An arginine in a short loop is the most distinctive residue of this site, a charged landmark at the edge of strands rich in glycine, alanine, leucine and phenylalanine. The target is RNA polymerase subunit sigma-54 from unclassified Bacteroidota, possibly just one domain of it.

Target sequence: MGVGAWAGNQSGLAVKYYAASATAYEAMLSREDGQLVALNAHLLREGPVPGSPLAFFAGVGVFAGLLDAGGSRLTFGPSGSAGLNFFSRRFEIFLQAVPHLQLSPTLDARLGLGAGLRYYF

Starting minibinder, 73 residues: MPKFTPFNPKTLRKAVTLMLKLLAAAVKEAIEEDDDDDDGGPSIAKSLYVSFSFLATALRIIEKEEEEEEEEA

Folding the sequences together gives this model.
Amino acid sequence: MGVGAWAGNQSGLAVKYYAASATAYEAMLSREDGQLVALNAHLLREGPVPGSPLAFFAGVGVFAGLLDAGGSRLTFGPSGSAGLNFFSRRFEIFLQAVPHLQLSPTLDARLGLGAGLRYYF
Amino acid sequence: MPKFTPFNPKTLRKAVTLMLKLLAAAVKEAIEEDDDDDDGGPSIAKSLYVSFSFLATALRIIEKEEEEEEEEA
């Protein structure tokens, strides 16, 4: 199980649990500049990048959170996750993009981008 | 990938360099249109600079931990 953090236009905690060698569950608790506080859950698949020391990951899931749009409003919807990662010993460094499709209170789209570090137990 | 990978400082630095290059490209796309969105307030650029700092810190942490382990050998 890997526990860590990421930072960018969204930042917060990032946890990953590998269910198989190329399949993982991801949970994230993130904030965006006082606009959104969200909890995400993703199912990720990982694979190699030919000719590169990096690997990639991609997946889908959902988010739920509080949106500051004229007041605290409940927001939720599907979310995605994609990025590149690299492992060294127990550490993982990664770049990640997390698109959110907000279904409530209004239909909207947001994109989280950031870099992170996880430590694996 | 739950298995602990062996440490290779050349590969680690290459991986971090690639990540920094990709992040720089994303920052450029997010901020620098040709116009003068300049420093007026592109918060995305400032936000992604946090990502640069985070990646640099992560590299330093990993290299420091790995150097300590190599002293053991």
């Amino acid at each position: 199980m890997g526990v860590g953090a990421w930072a960018g236009n969204q930042s917060g905690l990032a946890v990953k649990y590998y269910a198989a060698s190329a399949t993982a569950y991801e949970a994230m608790l993130s904030r965006e500049d006082g606009q959104l506080v969200a909890l995400n859950a993703h199912l990720l698949r990982e694979g190699p990048v030919p000719g590169s020391p990096l690997a990639f990951f991609a997946g889908v899931g959902v988010f739920a959170g509080l949106l500051d749009a004229g007041g605290s409003r409940l927001t939720f919807g599907p979310s995605g996750s994609a990025g590149l990662n690299f492992f060294s010993r127990r550490f993982e460094i990664f770049l990640q993009a997390v698109p959110h499709l907000q279904l409530s209170p209004t239909l909207d789209a947001r994109l989280g981008l950031g870099a992170g570090l996880r430590y694996y137990f | 990938m739950p298995k602990f990978t062996p440490f290779n400082p050349k590969t680690l630095r290459k991986a971090v360099t690639l990540m920094l290059k990709l992040l720089a490209a994303a920052v450029k796309e997010a901020i620098e249109e040709d116009d003068d969105d300049d420093d007026g307030g592109p918060s995305i650029a400032k936000s992604l600079y946090v990502s640069f700092s985070f990646l640099a810190t992560a590299l330093r942490i990993i290299e420091k931990e790995e150097e300590e382990e190599e002293e053991e050998a």

Every structure and effect here was computed, and none was confirmed by experiment.

The binder began with a loop running past target Y18, F87 and that arginine, R89. Its first helix lay against target P53, L54, F86 and I93 to L95. Its second crossed target L113 to L117 and reached F91 and R89. Each step was made on the parent, meaning the best design so far, and substitutions always refer to the binder.

Engineered into the parent, P2L, T11V and M19I were predicted to loosen binding greatly. Binder P2 had rested on target Y18, T11 on target P53 and F86, and M19 had reached across target L54, N85, I93, F94 and L95. The variant could not be placed reliably. Branched isoleucine may lack methionine's reach, though any of the three substitutions could have been responsible.

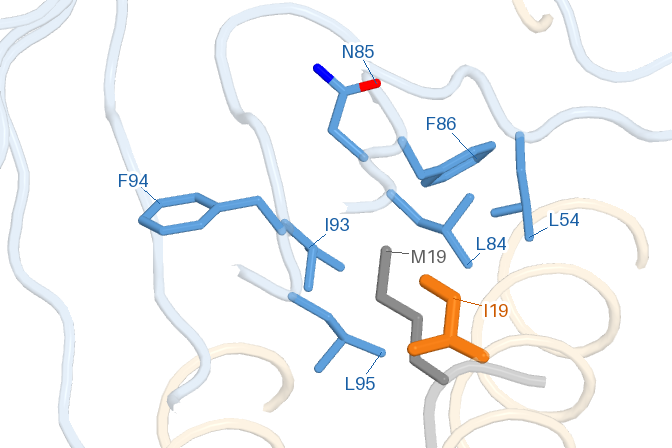
M19I, with the old side chain in gray, the new one in orange, and target residues including L54, I93 and L95 in blue. The close-ups each come from a single predicted structure, whose polar contacts are dashed; some don't hold up in repeat predictions, and the text doesn't count them.

With L22A, L23W and F54K in place, the binder was expected to bind far worse. Binder L22 and L23 had only grazed target L95, whereas F54 had covered target A5, A7 and A115 to L117. No dependable pose emerged. Lysine would bring a charge onto that nonpolar patch, a plausible source of the loss.

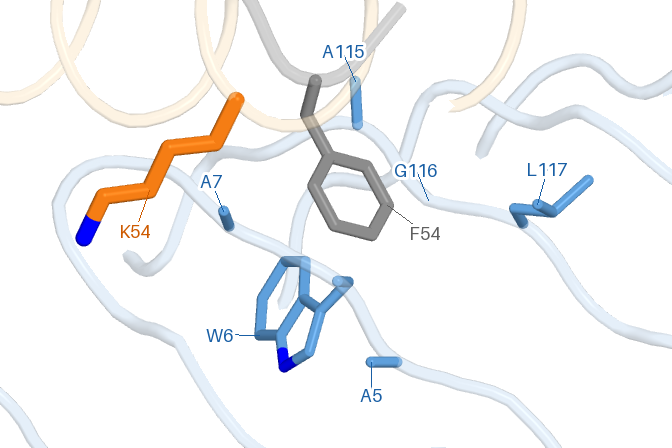
F54K laid onto the parent's pose, beside target A5, A7 and A115 to L117.

As for T11V, S51N and E69Q, predicted binding suffered. Binder S51 had hydrogen-bonded to the backbone of target A7, and binder E69 had formed a salt bridge with target R89. Glutamine cannot supply that charge, and asparagine may fit poorly where serine sat, but the new contacts were too uncertain to check either idea.

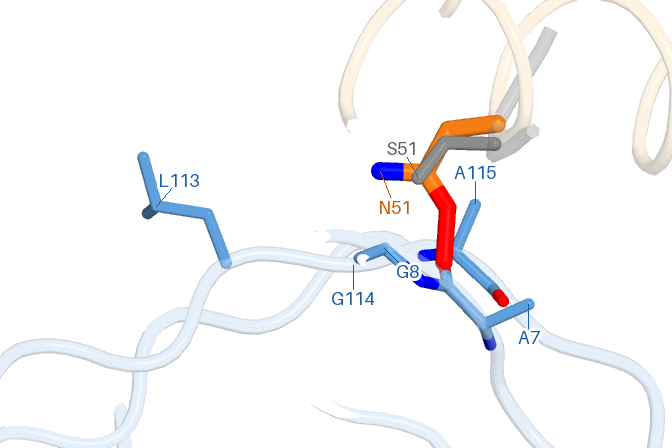
S51N near target A7, G8 and G114.

Modelled binding under L18A, F54N and E66V was severely impaired. Binder L18 had leaned on target P53 and L54, and binder E66 had paired with target R89. Shrinking the leucine, removing the charge and making position 54 polar probably weakened separate parts of the interface at once, although the variant's placement was unresolved.

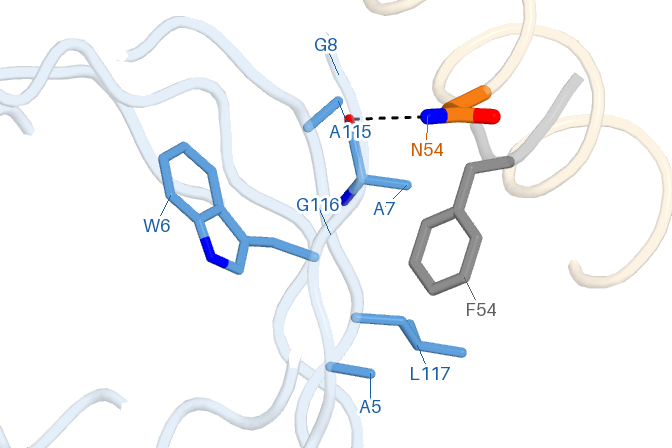
F54N facing target A5, A7 and A115 to L117.

The variant carrying L48V, F54E and E69L was computed to bind much more loosely than the parent. Binder L48 had touched target L113, and leucine at 69 could not keep the salt bridge to target R89. There was no trustworthy complex to inspect, but glutamate at 54 presumably suited the nonpolar patch as little as lysine had.

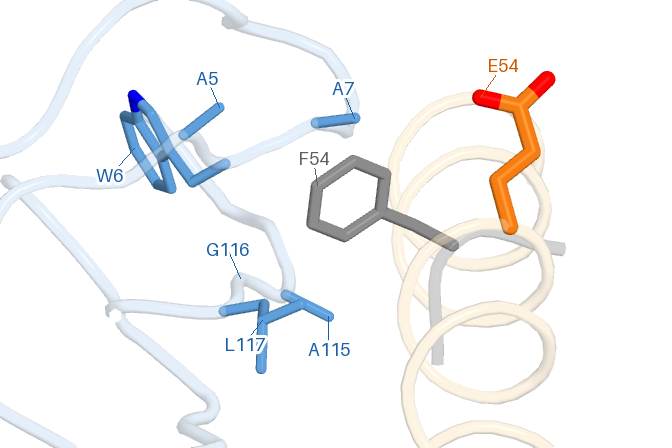
F54E superimposed on the parent's pose, with target A5, A7, G116 and L117.

The predicted effect of L12G, M19W and E65R, judged against the parent, was a large reduction in binding. Binder L12 had sat against target F86, and binder E65 against target F91. Glycine removes a side chain and tends to destabilize helices, while tryptophan may be too bulky for methionine's space. Without a settled pose, both remained guesses.

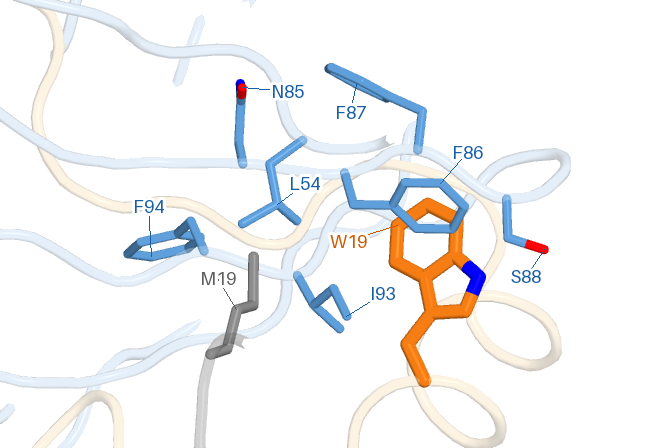
M19W laid onto the parent's pose, among target L54, N85, F86 and I93.

Introducing M1G, F7Y and I44L tightened predicted binding, and this variant became the parent. Binder L44 met target N9, where isoleucine had made no lasting contact. Binder G1 skimmed target Y18, S21, E46 and F87, while Y7 touched target R89 more lightly than phenylalanine had, and binder F4 lost its contact with that arginine. These small shifts did not clearly explain the gain.

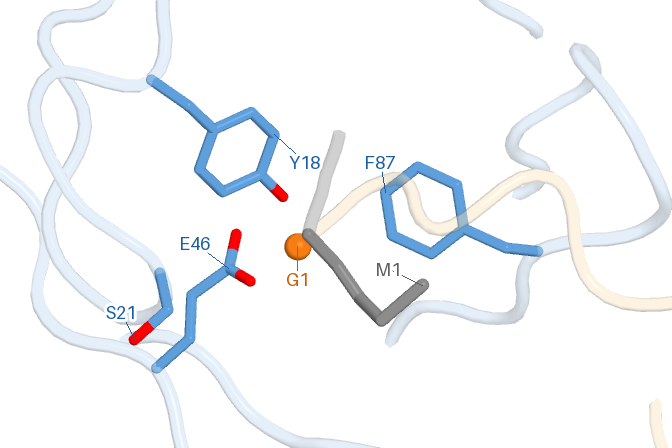
M1G near target Y18, S21, E46 and F87.

With S51M, F54V and E66L in place, the binder was predicted to bind better, and all three were carried forward. Binder M51 traded serine's hydrogen bond for packing along target L113, G114 and A115. The smaller V54 kept target A115 and G116, and L66 exchanged a salt bridge for contact with target S88, R89 and F91. Binder L23, V50 and L55 gained contacts as L22, L44 and L48 lost theirs. Glycine and alanine leave a strand's surface exposed, so flexible methionine may have lain well there.

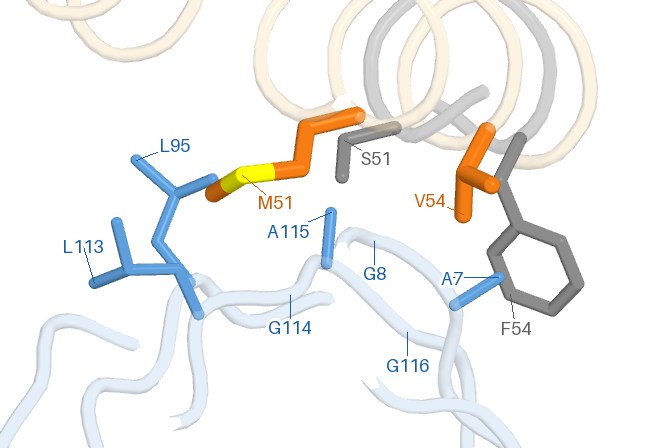
F54V and S51M against target A7, G8 and L113 to G116.

In the case of T5S, L12H and E69D, modelled binding suffered badly. Binder T5 had rested on target F87 while its backbone bonded to that of target R89. The variant found no convincing position. Serine lacks threonine's methyl group, histidine is a more polar partner for target F86, and aspartate has less reach toward target R89, so each could have contributed.

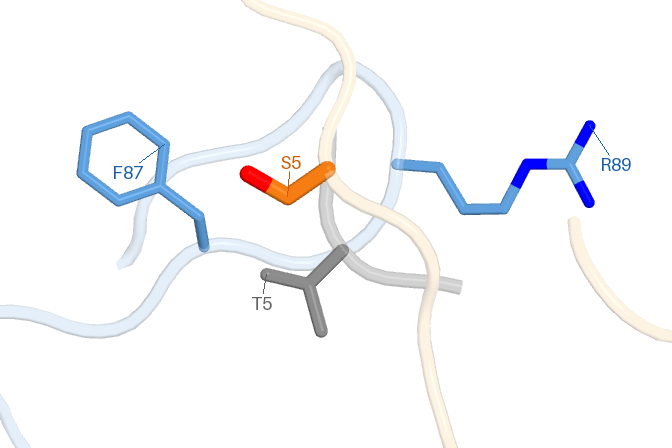
T5S beside target F87 and R89.

Predicted binding under G1N, T5D and L59V was impaired. Binder G1 had, in this comparison, a backbone hydrogen bond to target S21, which N1 lost. Binder D5 kept threonine's contacts, but V59 no longer brushed target I93, and binder L55 and A58 came away from it too. Poorer coverage of that isoleucine may have mattered.

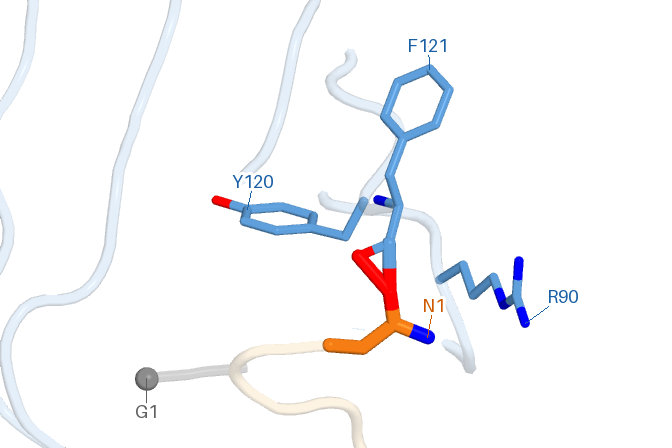
G1N with the old binder laid onto the new pose, near target R90, Y120 and F121.

The lone substitution A15F left the binder far looser than the parent in the prediction. Binder A15 had sat directly against target F86, and the variant could not be docked with any certainty. Because nothing else changed, the loss belonged to this position, most likely because the helix approached the target too closely to admit a ring.

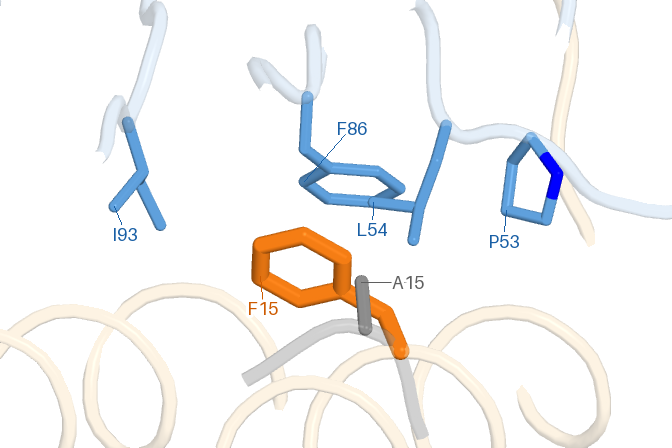
A15F among target P53, L54, F86 and I93.

The computed effect of A26L on binding was about neutral, and the parent was retained. Neither alanine nor leucine made a stable contact with the target. Elsewhere, binder K3 replaced P2 against target Y18 and Y120. Extra hydrophobic surface apparently offered little where it had nothing to meet.

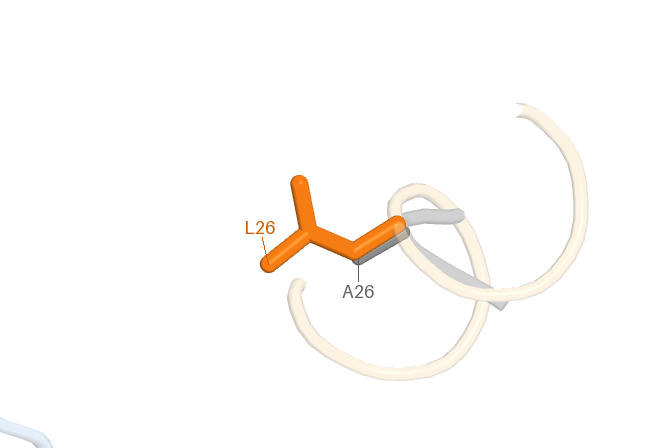
A26L, with no target residue close enough to be drawn.

Built into the parent, V50T, A58S and E65V tightened modelled binding and were kept. Their partners stayed the same: target A7 and G8 for T50, target I93 and L117 for S58, and target F91 for V65. Valine may be a better neighbor than glutamate for an aromatic ring, but the contacts did not reveal which substitution helped.

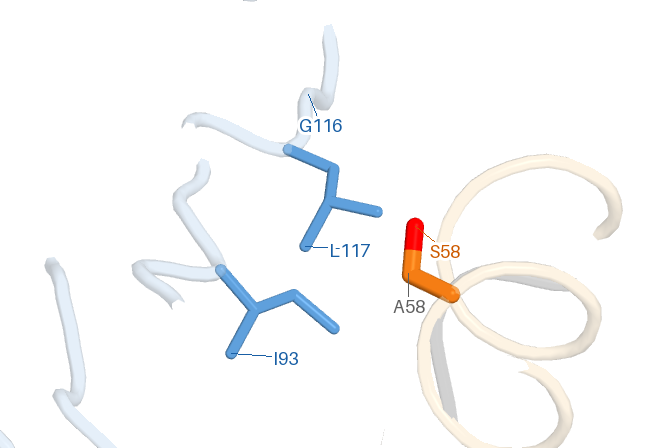
A58S beside target I93, G116 and L117.

With G1F, L22I and L66F in place, the binder was expected to bind much worse. Binder F1 settled on target Y18 and I22 on target L84, but F66 held only target R89, giving up S88 and F91. Binder L23 also left target L95, and binder L55 and S58 left target I93. The new contacts, including a salt bridge from binder K3 to target E46, seemingly could not repay that lost packing.

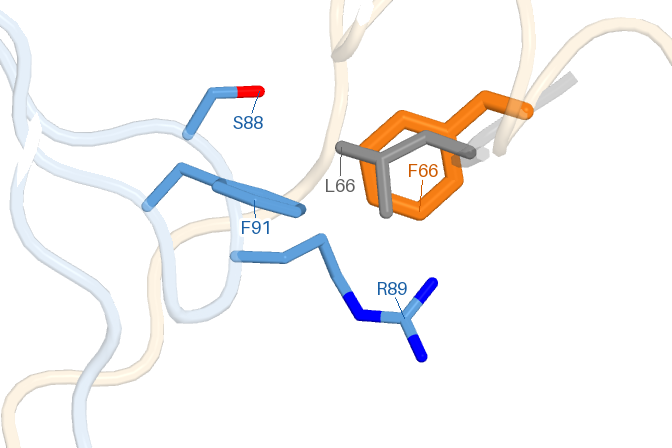
L66F next to target S88, R89 and F91.

When it came to F4Q, T11W and L66D, predicted binding declined. Binder F4 had lain against target R89, R90 and Y120, whereas Q4 merely skimmed the arginines. Binder W11 added target P53. Binder D66 hydrogen-bonded to target S88 but lost F91, as F66 had, which suggested that covering this ring was part of leucine's value.

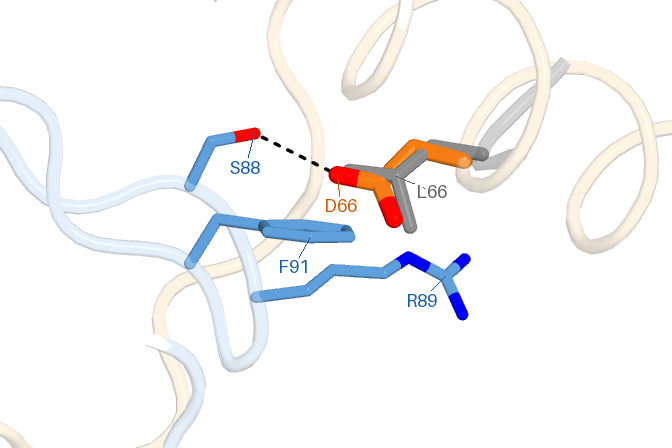
L66D with target S88, R89 and F91.

Computed binding under G1L, T50S and L55Q was heavily impaired. Binder L1 only grazed target Y18, and S50 lost threonine's hold on target A7 and G8. Binder Q55 gained a hydrogen bond to the backbone of target F94, yet both it and binder S58 lost target I93. That bond may not have covered the cost of burying an amide among nonpolar residues.

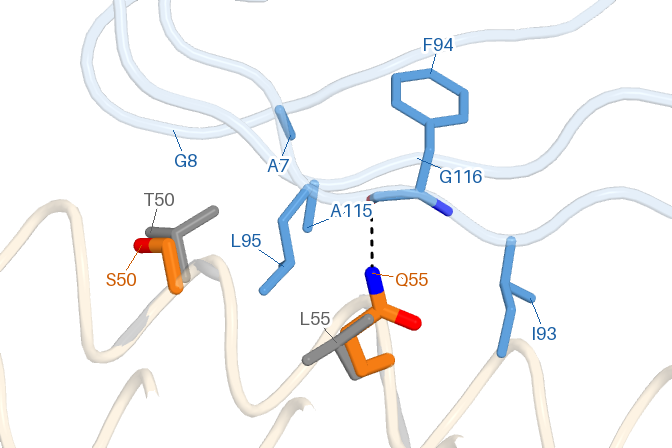
L55Q and T50S with target A7, G8, I93, F94 and L95.

On its own, I62V gave a binder predicted to be tighter than the parent, which it replaced. Binder I62 had touched target F91 and L117, while V62 touched target F91 and I93, and binder L55 lost its contact with the latter. Removing a single carbon kept the side chain branched and hydrophobic, and perhaps let the helix seat more comfortably.

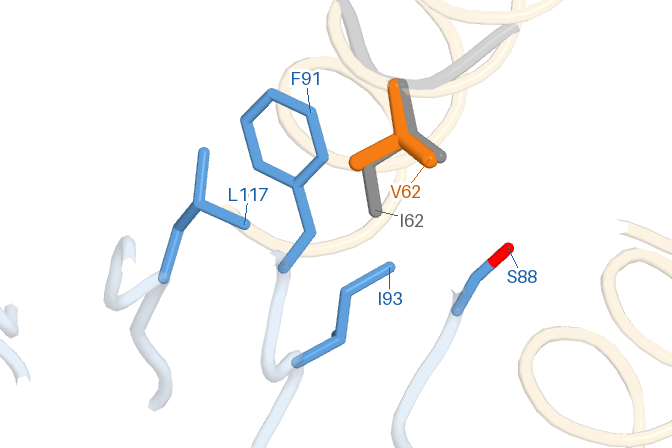
I62V among target S88, F91, I93 and L117.

Judged against the parent, the effect of K14L, L23A and K64E was a reduction in predicted binding. Binder L14 still met target P53, A23 still met target L95, and position 64 stayed off the interface. The contacts left the loss unexplained, although alanine offers less surface than leucine.

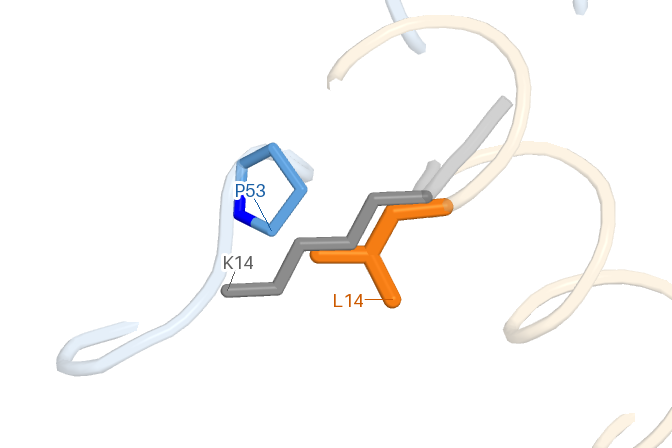
K14L beside target P53.

Once in the parent, F4M, M19R and S58N loosened modelled binding sharply. Binder F4 had contacted target R90, and binder S58 had fitted against target I93 and L117. No credible arrangement was found for the variant. Arginine at 19 would put a charge among target L54, I93 and L95, and asparagine may have crowded a position that accepted alanine and serine.

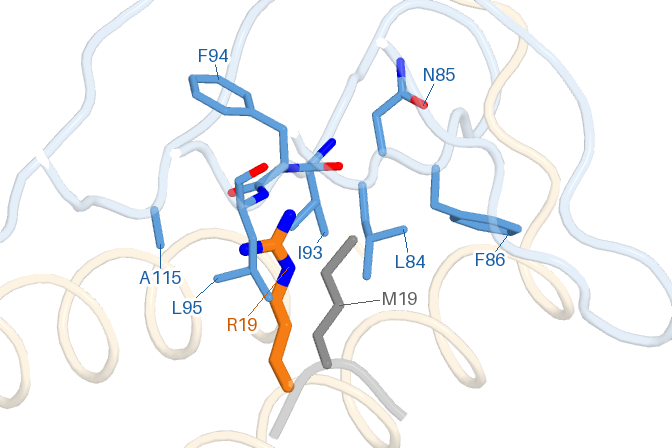
M19R laid onto the parent's pose, near target N85, F86 and I93 to L95.

The best design overall came from the I62V step and carried M1G, F7Y, I44L, V50T, S51M, F54V, A58S, I62V, E65V and E66L. It was predicted to bind far better than the start, with a confidently modelled interface.

Final sequence: GPKFTPYNPKTLRKAVTLMLKLLAAAVKEAIEEDDDDDDGGPSLAKSLYTMFSVLATSLRIVEKVLEEEEEEA

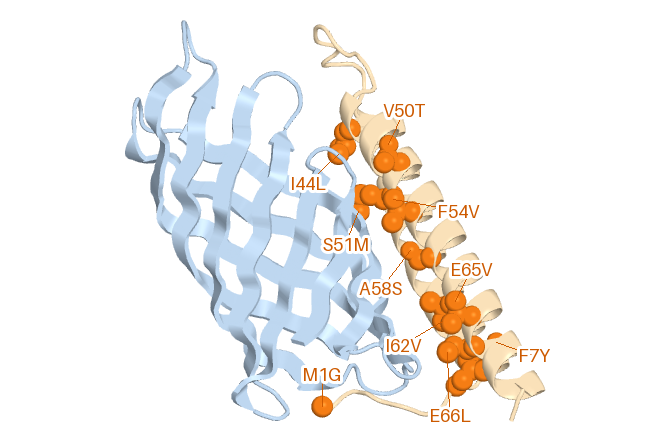
The whole final complex, with the target in pale blue, the binder in pale orange and side chains that differ from the start as orange spheres.

For this target, the predictions favored a largely nonpolar face of small and medium side chains. On the binder's first helix, that meant leucine at 12 and a small alanine at 15 against target F86, leucine at 18 on target P53 and L54, and flexible methionine at 19 reaching target I93 to L95. On the second, it meant T50 by target A7 and G8, with M51, V54 and L55 over target L113 to G116. A small residue at 58 faced target I93 and L117, and V62, V65 and L66 surrounded target F91. Target R89 took the polar contacts, a backbone hydrogen bond from binder T5 and salt bridges from binder E69 and E70.

Only the benefit of valine at binder position 62, the cost of phenylalanine at 15 and the indifference to leucine at 26 were isolated, so the other preferences were inferred from grouped substitutions and contacts. With that caution, the predictions favored avoiding bulk at 15, charged or polar residues at 54 and 55, phenylalanine or aspartate at 66, and replacement of binder L12, M19 or E69.